User: The target is a type II toxin-antitoxin system RelE/ParE family toxin from a Candidatus Bathyarchaeota archaeon.

Target sequence: MTYTVLLSRQAENFYKKLNTPLKDKVREALIALQNQPRLGKPLHGDLKGNYSIRIGKIRIIYSVSEKDKTIYTVAIGPRKTVYQK

Starting minibinder: MKEVYKILENHPDEDVKQFALLAAIYMPKEDRVEFVEAFKNADESERRRFLDMEDKAEESGDEKDYEAVDRAVKEFYERTSGKKLDWDEDLLQ

This is the structural model for those sequences.
Amino acid sequence: MTYTVLLSRQAENFYKKLNTPLKDKVREALIALQNQPRLGKPLHGDLKGNYSIRIGKIRIIYSVSEKDKTIYTVAIGPRKTVYQK
Amino acid sequence: MKEVYKILENHPDEDVKQFALLAAIYMPKEDRVEFVEAFKNADESERRRFLDMEDKAEESGDEKDYEAVDRAVKEFYERTSGKKLDWDEDLLQ
Repeated sequence: MTYTVLLSRQAENFYKKLNTPLKDKVREALIALQNQPRLGKPLHGDLKGNYSIRIGKIRIIYSVSEKDKTIYTVAIGPRKTVYQK
Repeated sequence: MKEVYKILENHPDEDVKQFALLAAIYMPKEDRVEFVEAFKNADESERRRFLDMEDKAEESGDEKDYEAVDRAVKEFYERTSGKKLDWDEDLLQ
């Protein structure tokens, strides 16, 4: 059973600018979410309902829709900015 | 990563599974199965040490604590495979 992974415009734009091989590692994490939707750590506070995956200094913020069988990747970016509003 | 997931899917500890899956992403594709097998076969105390280091990093939010986790995983791979990883540029940015 696999999930579809969709990226927000911000996440897609940031992903496209990553240098290989960091870009490759982020891509592999997004692919892994298709089979392991709760691979990331649950977030709290204003980001409650979202999850975070760490790849080096980059964080992937996403939510899971069981209804849509879809991973909505909200943001990809450096830790100090990706959690901000 | 399909084969890596199948190796781990029946492991009783979800934290070990999650850690191993994410750590395998850092490895060369051809070595991921061997890496996950080595991680599963490591002493339980060594696996717990990795999880404890990650928990510390998550609590502190300090980048140097996260870097310590990454370094420990890299050293484990190099020790168990006999190969060298060239990570440092991947983590700069």

Every structure and binding outcome discussed here is computed, and none is measured.

The first candidate is E67D. The binder's E67, in helix 5, only grazes target K57. What does shortening it do?

Expert: The replacement is predicted to be neutral. D67 forms a salt bridge with target K57, but this apparently adds little, and the starting design remains the parent sequence.

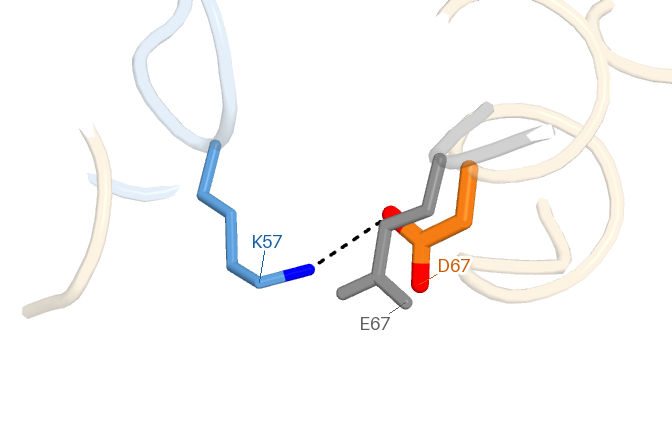
E67D beside target K57, with the old side chain in gray, the new one in orange and the target in blue. These views use one predicted model apiece and draw its polar contacts as dashes; only those that persist from model to model count as bonds in the text.

User: What about Y5M? In helix 1, binder Y5 rests against target Q36 and hydrogen-bonds to it.

Expert: Computed binding holds steady. Methionine cannot keep that hydrogen bond and lies against target A32 and N35 instead, probably an even trade. The parent sequence keeps Y5.

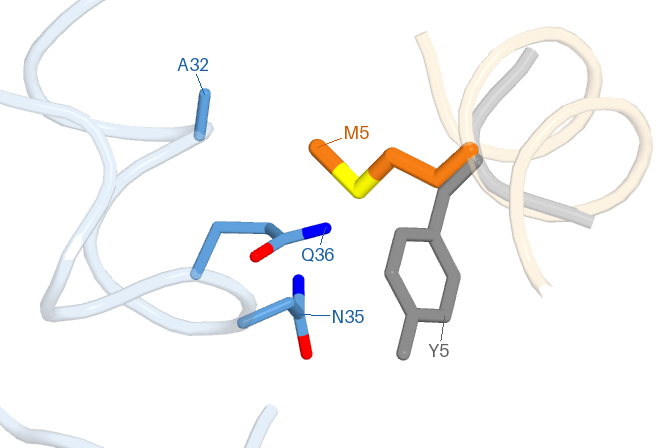
Y5M with target A32, N35 and Q36.

User: And L22Y+D90N? Binder L22, in helix 2, sits against target L39 and I53, while D90, in helix 6, brushes the target's own L22.

Expert: Computed binding goes down, so both are dropped. No reliable binding pose emerges, leaving the new contacts unknown. Tyrosine may be too large or polar for that hydrophobic patch, though D90N could contribute.

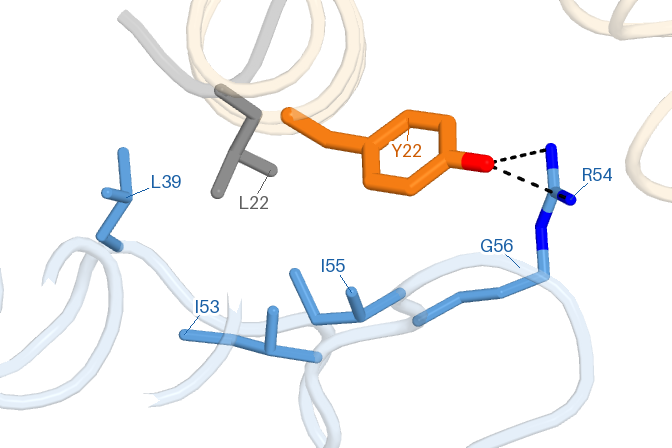
L22Y near target L39, I53, R54, I55 and G56.

User: Q18N shortens a helix 2 side chain that contacts target L39 and hydrogen-bonds to the backbone of R38. How does it fare?

Expert: It is predicted to be beneficial and enters the parent sequence. N18 keeps both interactions and adds a hydrogen bond to target Q36, while binder Y5 loses its packing there. The shorter amide probably fits this target loop more closely.

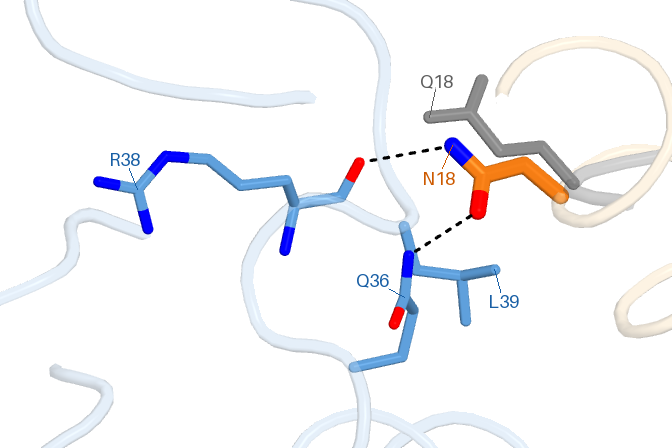
Q18N with target Q36, R38 and L39.

User: Next is Y26A+E58D+Y66A+R71Q. Binder Y26, in helix 2, lies on target I55 and hydrogen-bonds to the R54 and G56 backbone. E58, in helix 4, touches target K41. In helix 5, Y66 leans on target R54, and R71 has no lasting contact.

Expert: Computed binding goes up, and all four carry forward. The A26 backbone hydrogen-bonds to target K25, A66 still meets target R54, and Q71 stays clear. Binder D58 and D55 form salt bridges with target K41, while binder E54 switches from K41 to target R54. Removing the rings may let the binder settle into better charge pairing, but no single replacement can take the credit.

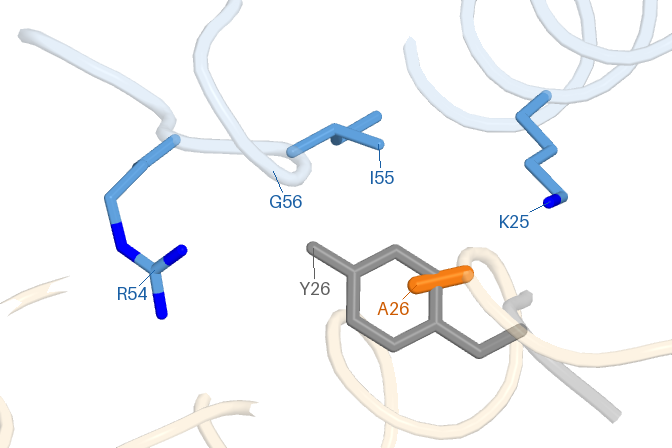
Y26A with target K25, R54, I55 and G56.

User: What happens with R32H+A66M? Binder R32, in helix 3, just reaches target E28, and A66 contacts target R54.

Expert: Computed binding drops sharply, and the pair is discarded. H32 has no stable contact, M66 stays on target R54, and binder E63 loses its salt bridge to target R59. That loss may matter, as may removing a positive charge near target E28.

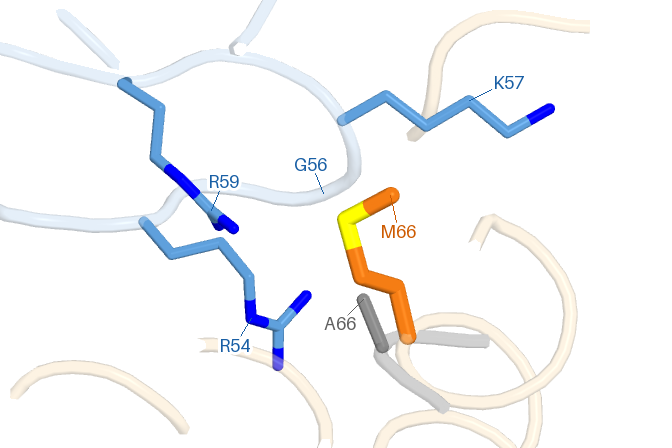
A66M among target R54, G56, K57 and R59.

User: Consider L22T+D55L+E63D+L92F. Binder L22 covers target L39 and I53, D55 pairs with target K41, E63 in helix 5 pairs with target R59, and the loop residue L92 rests on target I58 and P78.

Expert: This candidate is predicted to be deleterious, so the parent sequence stands. T22 keeps its neighbors, but L55 loses contact, D63 lies against target K57 instead of pairing with R59, and F92 only skims K57. The lost salt bridges and reduced hydrophobic contact are plausible causes.

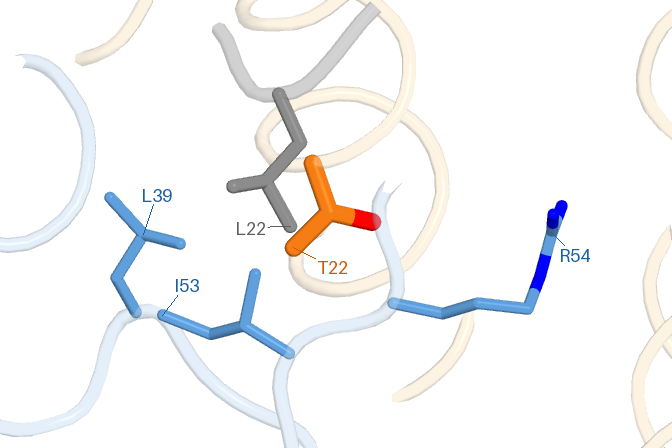
L22T with target L39, I53 and R54.

User: How about L22V+D90A? Binder L22 is still on target L39 and I53, and D90 lightly touches target L22.

Expert: Computed binding rises, making this the parent sequence. V22 holds the same hydrophobic patch, A90 brushes target P21 and K25, and the backbone of binder M27 gains a hydrogen bond to K25. A smaller nonpolar residue may seat helix 2 better, or alanine may suit helix 6. The two effects cannot be separated here.

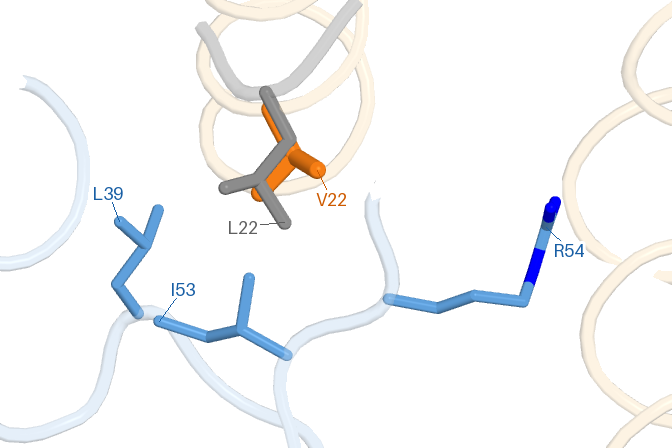
L22V against target L39, I53 and R54.

User: What of N18D+A26M+E63Y+L92Y? Binder N18 bonds to the target's R38 backbone and touches L39. The A26 backbone bonds to target K25, E63 pairs with target R59, and L92 now grazes target L22.

Expert: The combination is predicted to be strongly deleterious and is not kept. D18 still touches target L39 but loses the hydrogen bond, perhaps because aspartate lacks the amide's donor. Y63 lies on target K57 with no salt bridge, while M26 and Y92 make only glancing contacts. Losing these polar interactions together probably outweighs the packing gained near the binder's C-terminus.

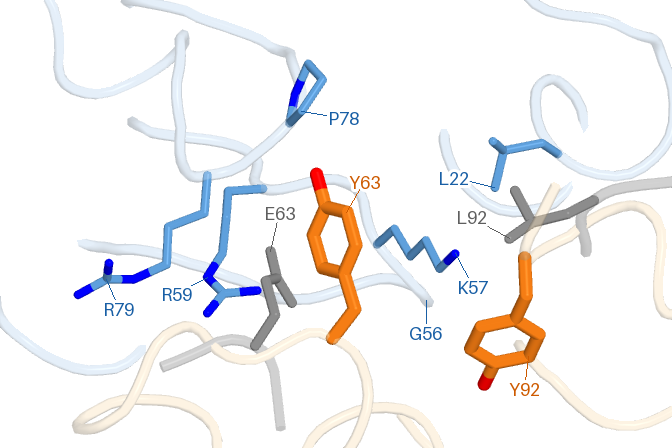
E63Y+L92Y with target L22, G56, K57, R59, P78 and R79.

User: And V22T+E67L? Binder V22 nestles against target L39 and I53, and E67 is in faint contact with target K57.

Expert: Computed binding falls steeply, so neither stays. T22 hardly reaches the patch, whereas L67 remains as marginal as the glutamate. Threonine resembles valine in shape but swaps a methyl for a hydroxyl, so polarity at a hydrophobic site is the likelier cause, although E67L is not ruled out.

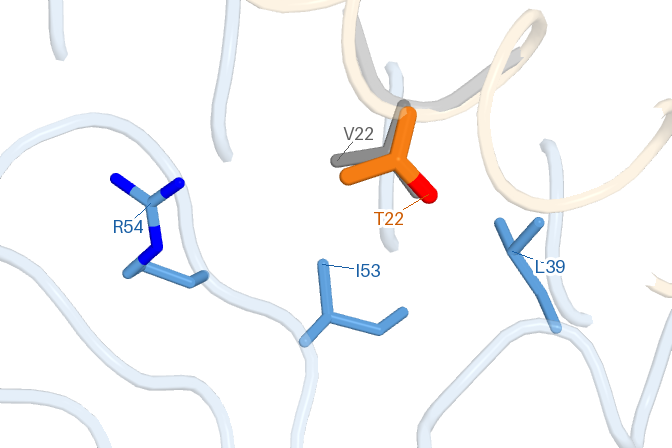
V22T near target L39, I53 and R54.

User: In M27A+E63R, the binder's loop residue M27 starts with a backbone hydrogen bond to target K25, and E63 with its salt bridge to target R59. What follows?

Expert: A large drop in computed binding leaves the parent sequence unchanged. A27 keeps the backbone bond, but R63 loses the bridge and puts a positive charge beside target K57. Charge reversal on this basic surface probably does much of the harm.

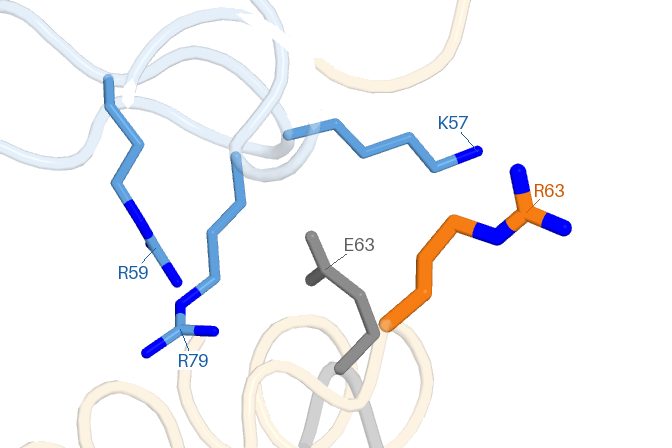
E63R with target K57, R59 and R79.

User: What about Y5R+V22P+A26I+R32E? Binder Y5 skims target A32 and Q36, V22 contacts target L39 and I53, and the A26 backbone bonds to target K25. R32 now pairs with target E28, close to the like-charged K25.

Expert: Computed binding goes far down, and the candidate is set aside. Its pose is too uncertain to give contacts. Proline could disrupt helix 2 and glutamate could repel target E28, but these are inferences from general chemistry.

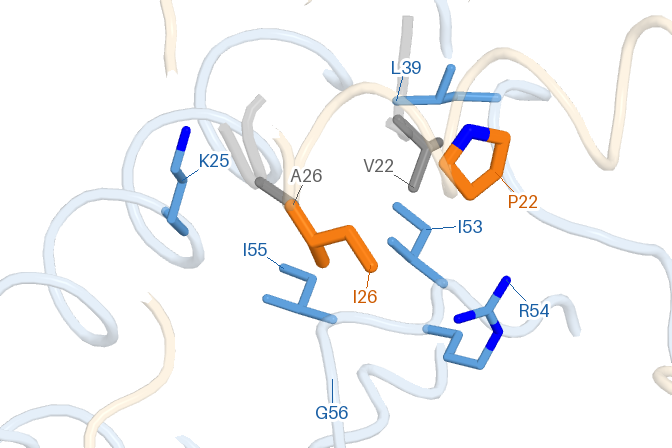
V22P+A26I near target K25, L39, I53, R54, I55 and G56.

User: How does P28T+E63Q do? The binder's loop residue P28 brushes target K25, and E63 bridges to target R59.

Expert: It is predicted to be deleterious and is dropped. T28 makes no persistent contact, and Q63 rests on target K57. Glutamine has roughly glutamate's size without its charge, which suggests the charge matters, though losing the proline may also cost something.

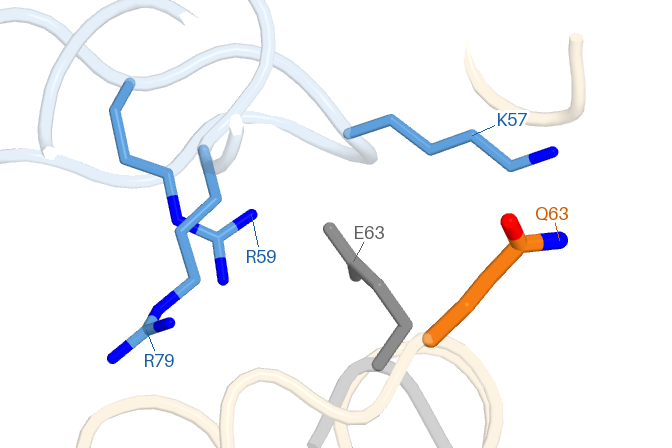
E63Q beside target K57, R59 and R79.

User: A66Y restores the starting tyrosine where binder A66 touches target R54. Does it matter?

Expert: Computed binding is about the same, so A66 stays. Y66 also lies on target R54, while the salt bridge from binder E54 moves from that arginine to target K41. Either side chain seems able to supply the packing at position 66.

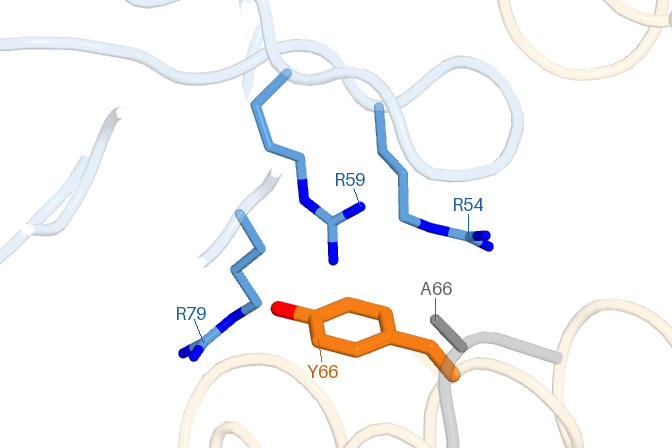
A66Y with target R54, R59 and R79.

User: Next is Y5F+D58E. Binder Y5 is in light contact with target A32 and Q36, and D58 lies against target K41 in a salt bridge.

Expert: The pair is predicted to be beneficial and joins the parent sequence. F5 settles on target A32. E58 reaches target L43, hydrogen-bonds to Y83, and engages R79 through both a salt bridge and a backbone hydrogen bond. Glutamate's extra methylene plausibly brings this site within reach, and the less polar ring at position 5 may help too.

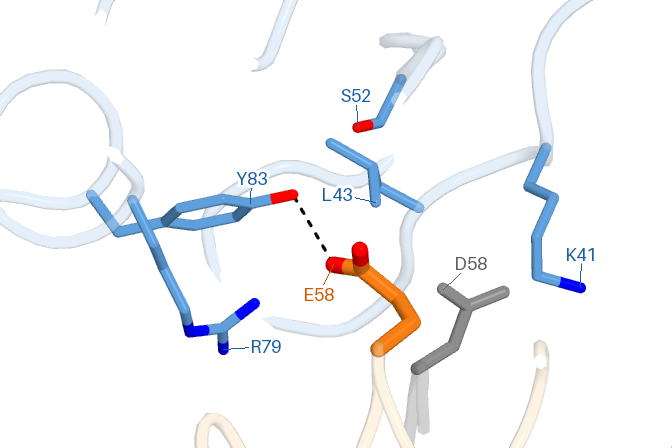
D58E among target K41, L43, S52, R79 and Y83.

User: And R47A+E63D+A66Y+V69A? Binder R47, in helix 4, has no stable target contact. E63 pairs with target R59, A66 sits on target R54, and V69 just reaches that same residue.

Expert: Computed binding declines, and none is retained. Y66 contacts target R54, R59 and R79, hydrogen-bonding to the latter two, but A47, D63 and A69 have no lasting contacts, and binder E58 loses its bonds to R79. Aspartate again seems too short to pair with target R59, and the tyrosine's gains apparently do not cover the losses.

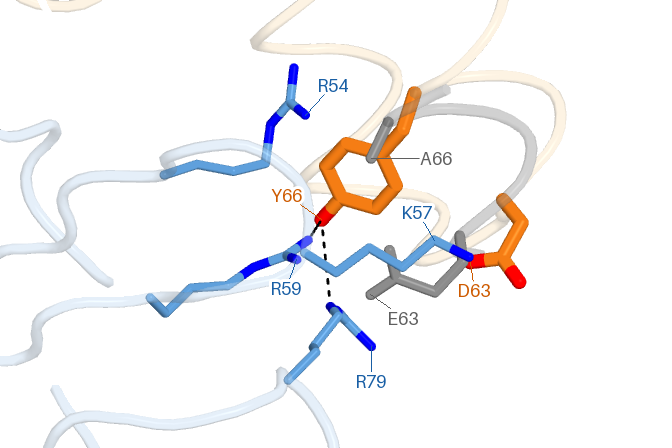
A66Y+E63D with target R54, K57, R59 and R79.

User: What does A90G do alone? Binder A90 only grazes target P21 and K25.

Expert: It is predicted to be deleterious, so alanine remains. G90 brushes target P21 and L22, and the contacts do not explain the decline. Glycine's flexibility may destabilize helix 6.

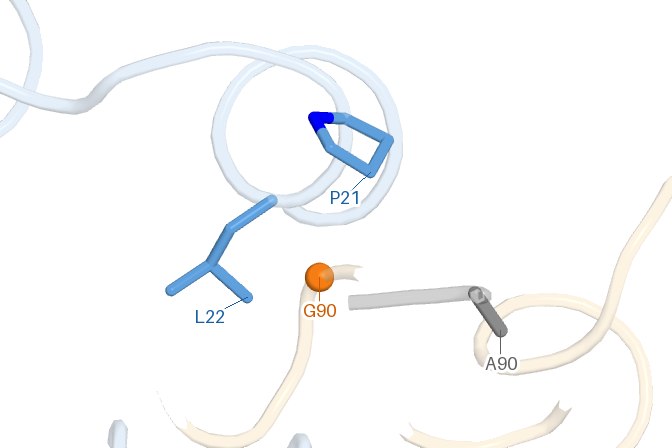
A90G near target P21 and L22, with the old binder laid onto the new pose.

User: How about E63W+A90D? Binder E63 has its salt bridge to target R59, and A90 lightly touches target P21 and K25.

Expert: Computed binding goes down markedly, and the parent sequence is kept. W63 lies on target K57, D90 skims target L22, and binder E58 switches its salt bridge from target R79 to R59. Losing the acid at 63 probably upsets the charge pairing, and aspartate may also suit helix 6 less well.

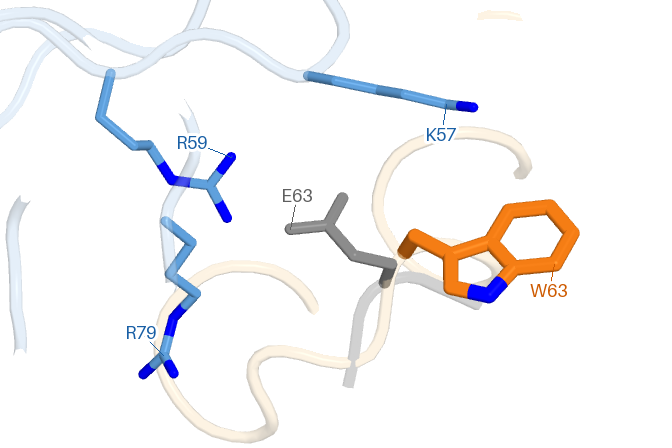
E63W with target K57, R59 and R79.

User: Which design is best overall, and what does this target want from a binder?

Expert: The best is the Y5F+D58E candidate, whose computed binding is far above the starting design's and whose interface is confidently predicted. Relative to the start, it carries Y5F+Q18N+L22V+Y26A+Y66A+R71Q+D90A, with position 58 back at glutamate.

Final sequence: MKEVFKILENHPDEDVKNFALVAAIAMPKEDRVEFVEAFKNADESERRRFLDMEDKAEESGDEKDAEAVDQAVKEFYERTSGKKLDWDEALLQ

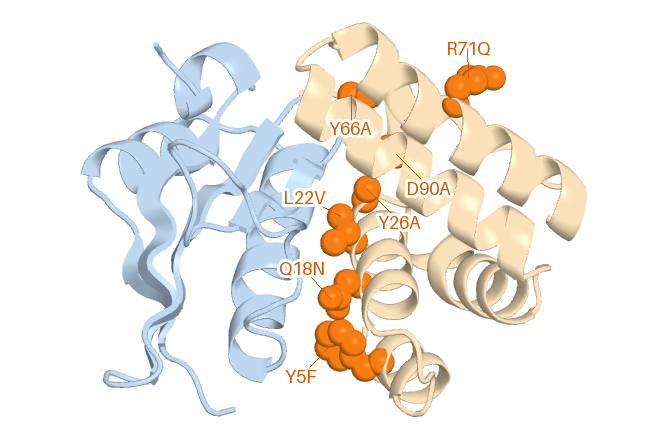
The whole final complex, with the target in pale blue, the binder in pale orange and side chains that differ from the start as orange spheres.

The predictions favor a compact hydrophobic face on helix 2. Binder L21 and V22 cover target L39, V22 also meets I53, and binder I25 lies along target K25, E28 and A29. Asparagine at 18, the only replacement predicted to help on its own, bonds to the target's R38 backbone. Nearby, binder F5 rests on target A32, the backbone at 26 and 27 bonds to target K25, and binder R32 pairs with target E28.

They also favor acids on helices 4 and 5 facing the target's basic residues: binder E54 and D70 with R54, D55 with K41, E58 with R79, and E63 with R59. Position 66 accepts alanine or tyrosine, and 67 accepts either acid.

The predictions argue against glycine at 90 and, on evidence from combined replacements only, against threonine, tyrosine or proline at 22 and the loss of binder R32. Most consistently, they favor keeping glutamate at 63: it is never replaced alone, but every candidate that changes it loses its salt bridge to target R59 and has lower computed binding.